# A nanobody against a helical site on ribonuclease P protein

An arginine projects from a helix of the ribonuclease P protein component of a Flavobacteriales bacterium, one turn from a histidine, in the site addressed here by a nanobody (VHH). All structures and binding effects below are computational estimates that await experimental testing.

Target sequence: MSKHTFGKSHRLKSKKQIEWLFVEGNSFIEFPLRVVWLCTEATESSVQIAFSISKKSLPKAVHRNHVKRLLRDSYRRQNQALKSMVHEKGKQLQMMFIFLDKQLWKYHDLDNKISVTLKRLQEEL

Starting nanobody: QVQLQESGGGLVQAGGSLRLSCAVSGITDDDYSDYWYRQAPGKQRELVAIIIDDDYIDYADSAKGRFTISRDNTKNTVYLQMDNLKPEDTAVYYCNADYDTKDYWGQGTQVTVSS

The predicted pose of the binder on its target:
Amino acid sequence: MSKHTFGKSHRLKSKKQIEWLFVEGNSFIEFPLRVVWLCTEATESSVQIAFSISKKSLPKAVHRNHVKRLLRDSYRRQNQALKSMVHEKGKQLQMMFIFLDKQLWKYHDLDNKISVTLKRLQEEL
Amino acid sequence: QVQLQESGGGLVQAGGSLRLSCAVSGITDDDYSDYWYRQAPGKQRELVAIIIDDDYIDYADSAKGRFTISRDNTKNTVYLQMDNLKPEDTAVYYCNADYDTKDYWGQGTQVTVSS
């Protein structure tokens, strides 16, 4: 009963994976997001994502957690097409979405930005 | 320890109103966020309303213009006033608090809107 799969296999979580992503990955900016991503061949396809908001951008933890929650929720609701494409191509996709702005965004606007970002990712795969 | 207790749900006719309450205990400062979520049968849980500290308020599109979130810090209670209710608002409504890097959830309160 899931719009998309949940659990640990969908989170980009290890320090080594994150470091590898920044060394080998590609990036673009779809403000307020910087997207870093790496797509590789895999025998079992997967899509893993992490969300990052620095203290420099938003000093209050409650604000950072709020933005992370909105990004995660919006991604979860909209990621089906991207996940299907990665599966069809037999690939593994690792991503990090980095929030760059110094102010909170309205839910509607951030949701729209996620939609645009995911479409752009599909074009670059 | 932090606990959230929802109340105010029930059965109401379309066009009616309900006020949900979420009593929050175990948080002694104002540096936390409150959210209302809802989940209809067979659907994913969705965000409805947001209040951060006392100043920042936002709503999902489905709630704008009909629902109002507020917080009374003297009672440590968060409210969701729901007006002009529609059958599609039928769901279990959950209060959530984000405090000290942890999520806390209430048990939920059922809202049923009959046509």

Numbering is sequential along each chain and follows no antibody scheme. Initially, the arginine, target R69, forms salt bridges with binder D98 and D103, while the histidine, H66, meets binder Y35, I50 and I52. Each variant is built from and compared with the best design so far, called the reference.

## The helix face around H66 and R69

The variant carrying Y32->F and Y35->F in CDR1 is predicted to be a weaker binder than the start, which remains the reference. Y32 only grazes target V62, whereas Y35 hydrogen-bonds to H66 and rests against R69. Losing the Y35 hydroxyl is a plausible cause, but the edits are not separated and the variant has no reliable pose.

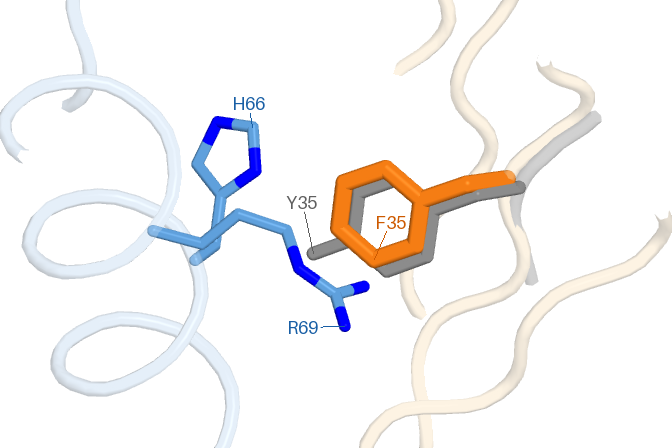
Y35->F beside target H66 and R69, with the old side chain gray, the new one orange and target residues blue. Only one of the repeated predictions is pictured each time, with dashes for its possible hydrogen bonds; the text counts only contacts that most of the models share.

Variant D98->L, in CDR3, is computed to be affinity-enhancing and becomes the reference. It trades a salt bridge with target R69 for packing against N65, and binder Y37 gains a hydrogen bond to target D73. With binder D103 already pairing with the arginine, nonpolar surface may be worth more here than another charge.

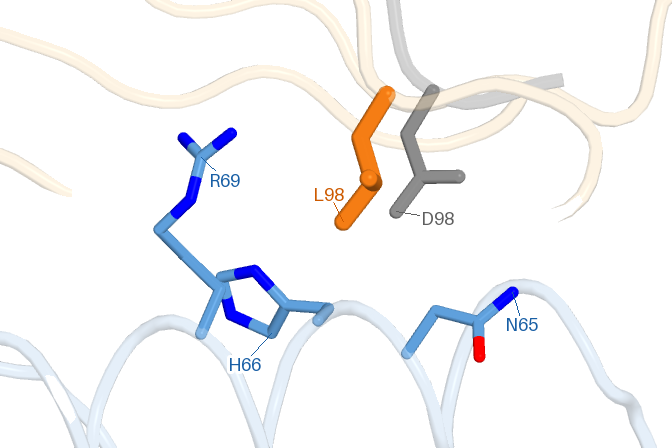
D98->L with target N65, H66 and R69.

## The flanking loops and the helix between them

After D31->F in CDR1 and D58->Q in CDR2, predicted affinity is much lower, and neither edit is kept. In the reference, D31 lightly touches target K60 and V62, while D58 lies against K106 and hydrogen-bonds to the Y107 backbone. Removing acids near these lysines may be costly, although the variant cannot be placed with confidence.

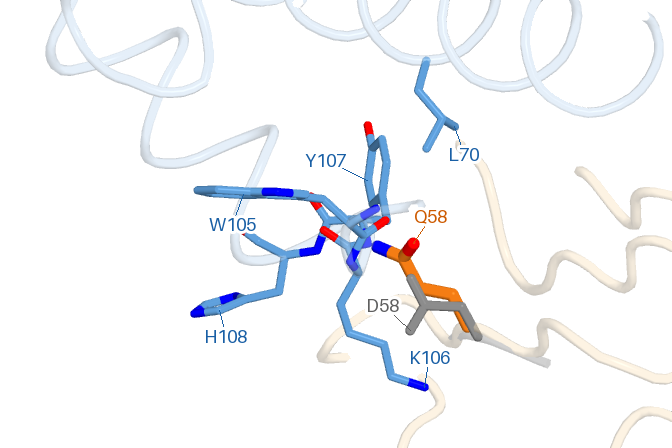
D58->Q laid onto the earlier pose, near target W105, K106 and Y107.

Combining S33->D, I50->Y and L98->Y, one in each CDR, gives a far weaker predicted binder, which is dropped. S33 skims target V62 and H66, I50 fits against H66 and L70, and L98 meets N65. No dependable pose emerges, so crowding by the tyrosines and a poorly accommodated charge are only possibilities.

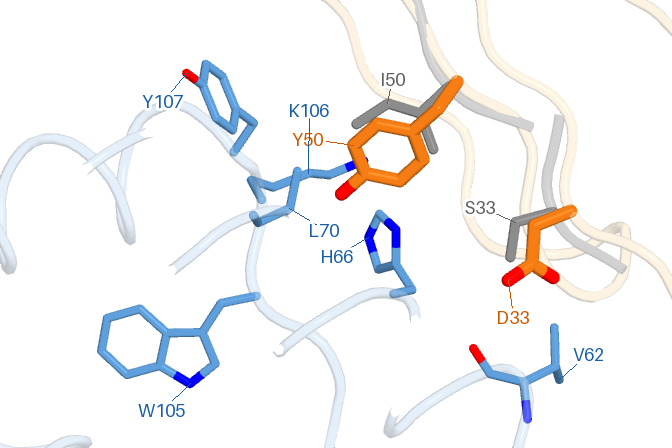
I50->Y and S33->D superimposed on the earlier pose, with target V62, H66 and L70.

## CDR3 and target N65

Variant Y99->D with D100->A is modelled as affinity-enhancing, and both edits carry forward. Neither original residue holds a steady contact, but both replacements form backbone hydrogen bonds to target N65. Binder L98 adds packing against R69, while Y37 loses its bond to target D73. Because the new bonds use the main chain, the benefit probably reflects a better-seated loop.

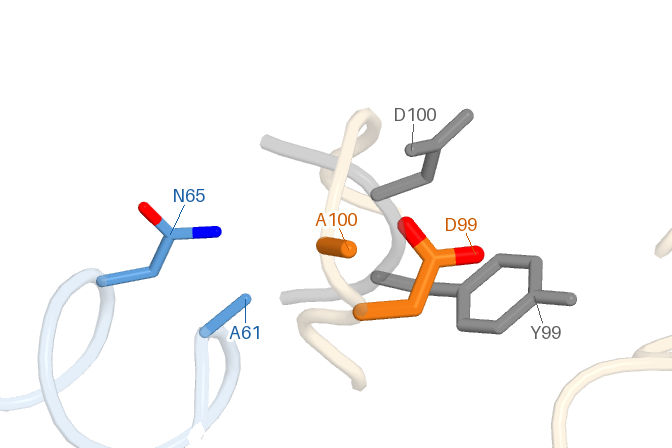
D100->A and Y99->D with target A61 and N65.

After Y56->S, L98->W and A100->L, expected affinity is much lower, and the reference stands. There, CDR2 residue Y56 contacts target L104 and the W105 backbone, L98 covers N65 and R69, and A100 bonds to N65. The variant, whose placement is uncertain, removes a ring from CDR2 and adds bulk to CDR3, and either could be responsible.

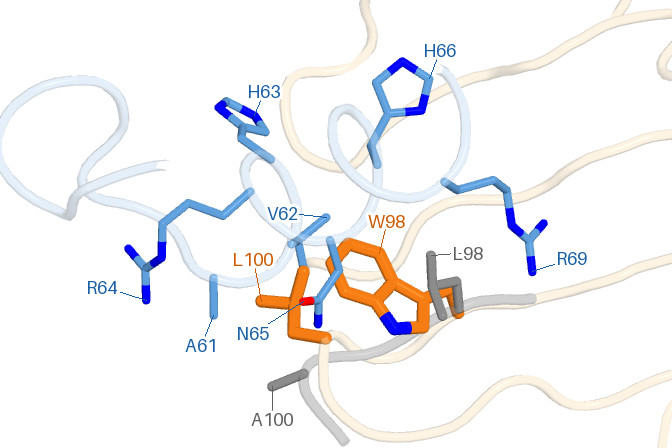
L98->W and A100->L laid onto the earlier pose, near target A61, N65, H66 and R69.

## The helix from V62 to R69

The variant with D29->S and S33->Y in CDR1 is the stronger predicted binder and becomes the reference. Position 29 makes no stable contact before or after. Y33 spreads over target V62, H63 and H66 and hydrogen-bonds to H63, suggesting that it fills space serine left open. Binder Y37 regains target D73, and the binder R45 backbone bonds to target R76. Binder D31, I52 and D53 lose contacts with V62, H66 and K60, respectively.

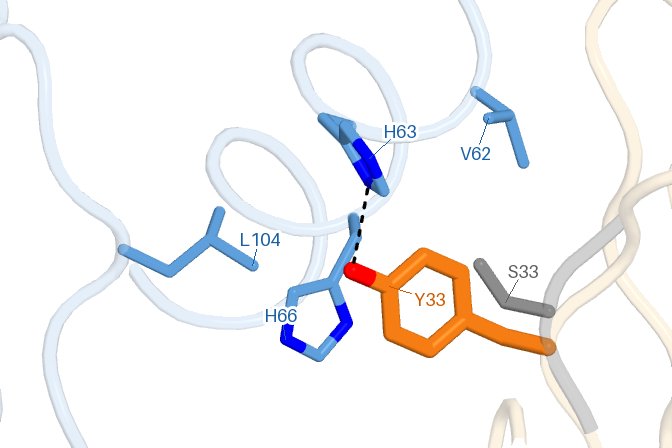
S33->Y with target V62, H63 and H66.

Variant L98->M with D103->E, both in CDR3, is computed to be strongly affinity-lowering and is discarded. M98 still lies against target N65 and R69, and E103 retains the R69 salt bridge. However, the nanobody shifts and its R45 loses the bond to target R76. The longer side chains may preserve local contacts at the expense of the overall fit.

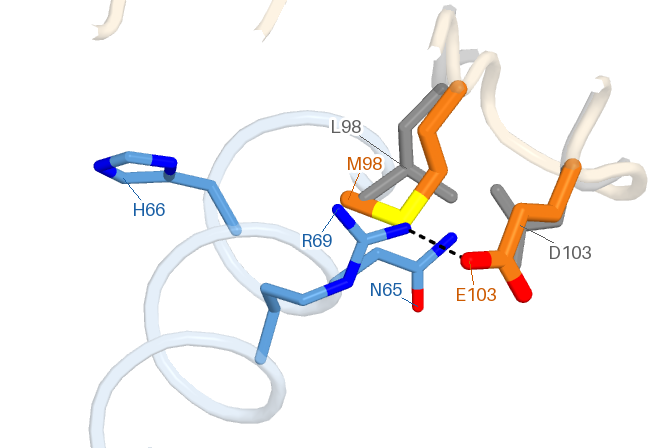
L98->M and D103->E with target N65, H66 and R69.

After Y33->L, L98->Y and A100->L, modelled affinity falls sharply, leaving the reference unchanged. Leucine cannot reproduce the Y33 hydrogen bond to target H63. Larger residues may also fit poorly where L98 meets target N65 and R69 and A100 meets A61 and N65. Without a trustworthy pose, these explanations remain tentative.

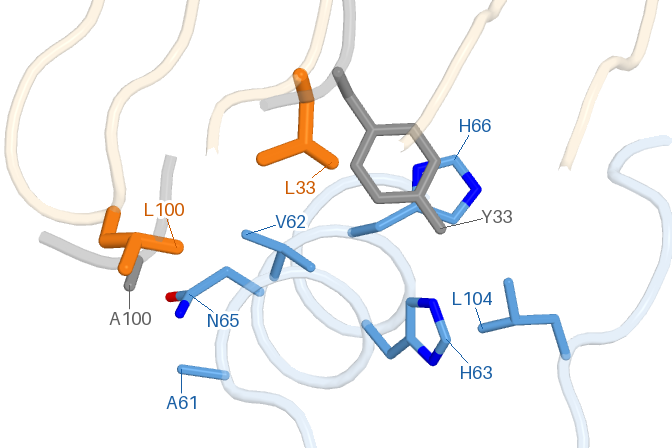
Y33->L and A100->L with target A61, V62, H63 and N65.

## The surface between H66 and L104

The variant pairing Y32->N with I50->Y is a much weaker predicted binder and is not retained. N32 gives up a marginal contact with target V62, while Y50 touches H66 as isoleucine did. Binder D31, I52 and D103 gain packing, but L98 leaves target R69 and D99 loses its bond to N65. The larger ring may disturb how CDR3 sits on the helix.

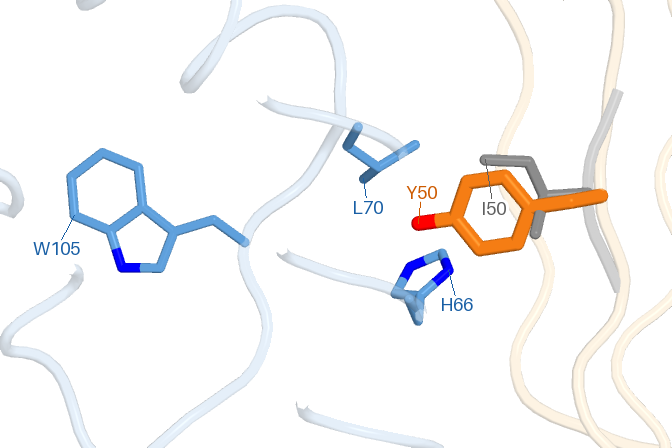
I50->Y with target H66, L70 and W105.

The CDR2 variant I50->W, Y56->E and D58->S is predicted to be strongly affinity-lowering and is set aside. In the reference, I50 abuts target H66, Y56 bonds to H66 and leans on L104, and D58 engages K106 and Y107. All change markedly in size or charge, and no clear binding mode remains to show which matters most.

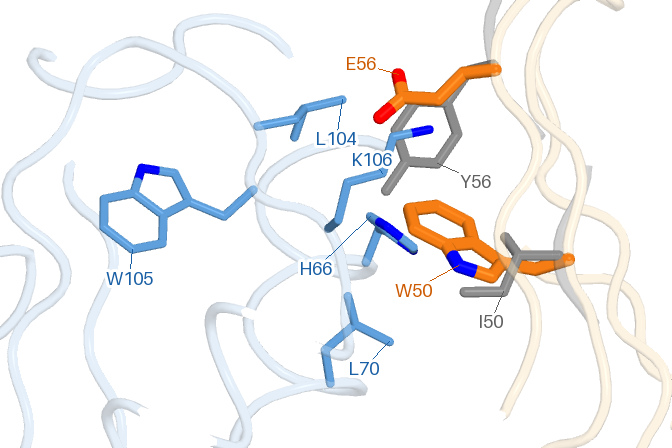
Y56->E and I50->W superimposed on the earlier pose, with target H66, L70 and L104.

After Y56->S alone, computed affinity is much lower, so the reference keeps its tyrosine. The hydrogen bond to target H66 and the packing against L104 disappear. The nanobody moves, bringing S56 against target I29 and breaking the bond from binder R45 to target R76. In this background, the ring appears to help hold the orientation.

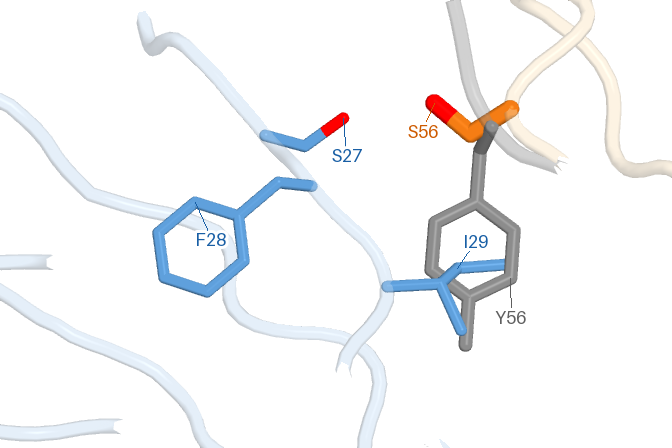
Y56->S near target S27, F28 and I29, with the old binder laid onto the new pose.

The variant with Y33->F, Y35->F and I50->L is expected to bind far more weakly and is dropped. The phenylalanines lack the hydroxyls for bonding to target H63 and H66, and leucine alters the shape presented to H66. Its pose is unresolved, but both variants containing Y35->F are consistent with a useful hydroxyl there.

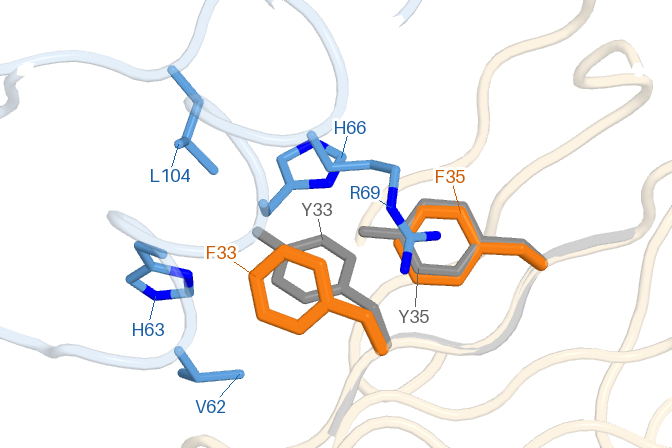
Y33->F and Y35->F laid onto the earlier pose, with target H63, H66 and R69.

## CDR1 and CDR2 around V62 and H63

Variant Y33->I, Y56->S and A100->S is modelled as affinity-enhancing, and all three edits enter the reference. I33 keeps packing against target V62 and H66 but releases H63. Binder D53 now packs against and hydrogen-bonds to H63, and recovers its salt bridge with K60. S56 has no steady contact, S100 keeps the backbone bond to target N65 without the A61 packing, and binder Y37 loses target D73.

The Y56->S edit that was damaging alone is therefore tolerated in this combination. One interpretation is that the smaller residue at 33 lets D53 reach the helix and compensate, although no variant isolates this effect.

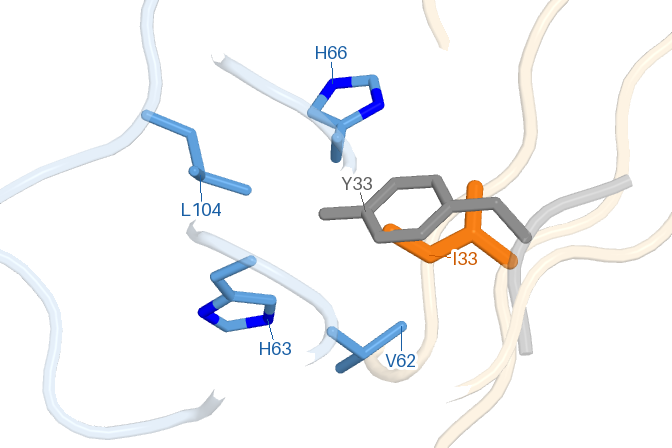
Y33->I with target V62, H63 and H66.

After I33->Y and the CDR3 edit K102->G, predicted affinity is much lower, and the reference holds. I33 sits against target V62 and H66, whereas K102 has no lasting contact. The variant has no reliable placement, but tyrosine could displace binder D53 from target H63, or glycine could loosen the loop.

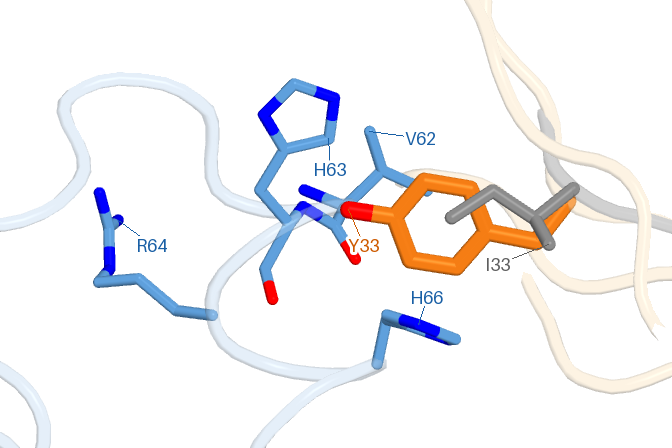
I33->Y laid onto the earlier pose, near target V62, H63 and H66.

The variant with I33->Y and the CDR2 edit I52->E is a far weaker predicted binder and is not kept. Its pose is again uncertain. I52 nestles against target H66 and L104, where a partly buried carboxylate would probably be costly. Alternatively, the tyrosine may be responsible, since every variant pairing Y33 with S56 fares much worse than its reference.

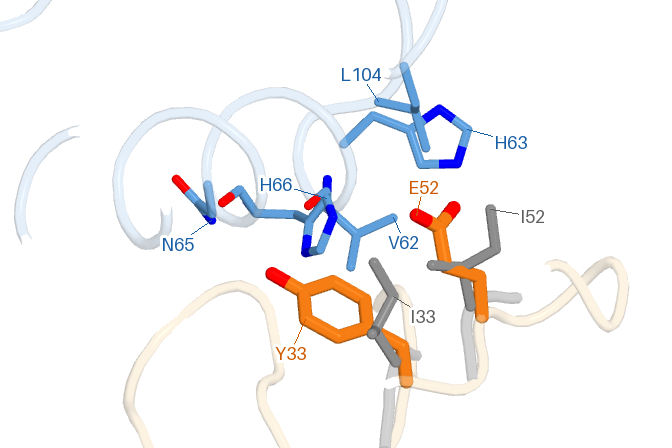
I33->Y and I52->E superimposed on the earlier pose, with target V62, H63, H66 and L104.

## The whole interface

The best design carries D29->S, S33->I, Y56->S, D98->L, Y99->D and D100->S. It is predicted to bind far better than the start, with a confidently modelled interface.

Final nanobody: QVQLQESGGGLVQAGGSLRLSCAVSGITSDDYIDYWYRQAPGKQRELVAIIIDDDSIDYADSAKGRFTISRDNTKNTVYLQMDNLKPEDTAVYYCNALDSTKDYWGQGTQVTVSS

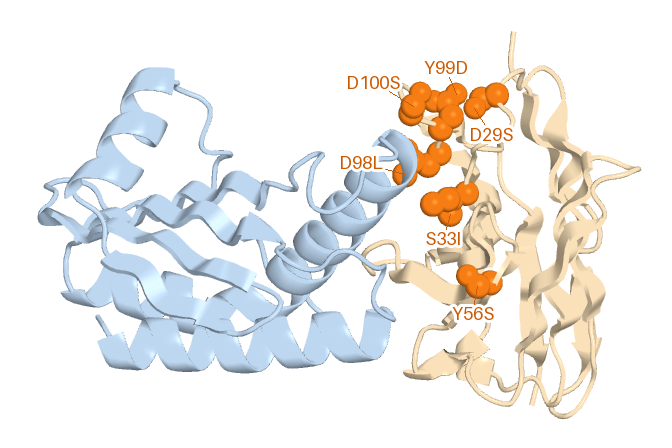
The final complex, with the target pale blue, the binder pale orange and side chains that differ from the start as orange spheres.

The predictions favor medium-sized aliphatic side chains around target H66, supplied by binder I33, I50, I52 and L98, with Y35 adding a hydrogen bond. Polar residues surround this core: binder Y37, N96 and D103 engage target R69, the acids D31 and D53 pair with K60, and D53 also holds H63. A small residue at binder position 100 suits the backbone bond to target N65. Binder L47, I57, D58 and D61 secure target K106 to H108, while framework Q44 and R45 reach target R76.

The predictions disfavor aromatics at binder position 98, leucine at 100, joint lengthening of 98 and 103, and replacement of Y35, I50 or D58, although all of this evidence comes from combined edits. Positions 33 and 56 are best chosen together: Y33 is favored alongside Y56, whereas S56 is favored only in the company of I33 and S100.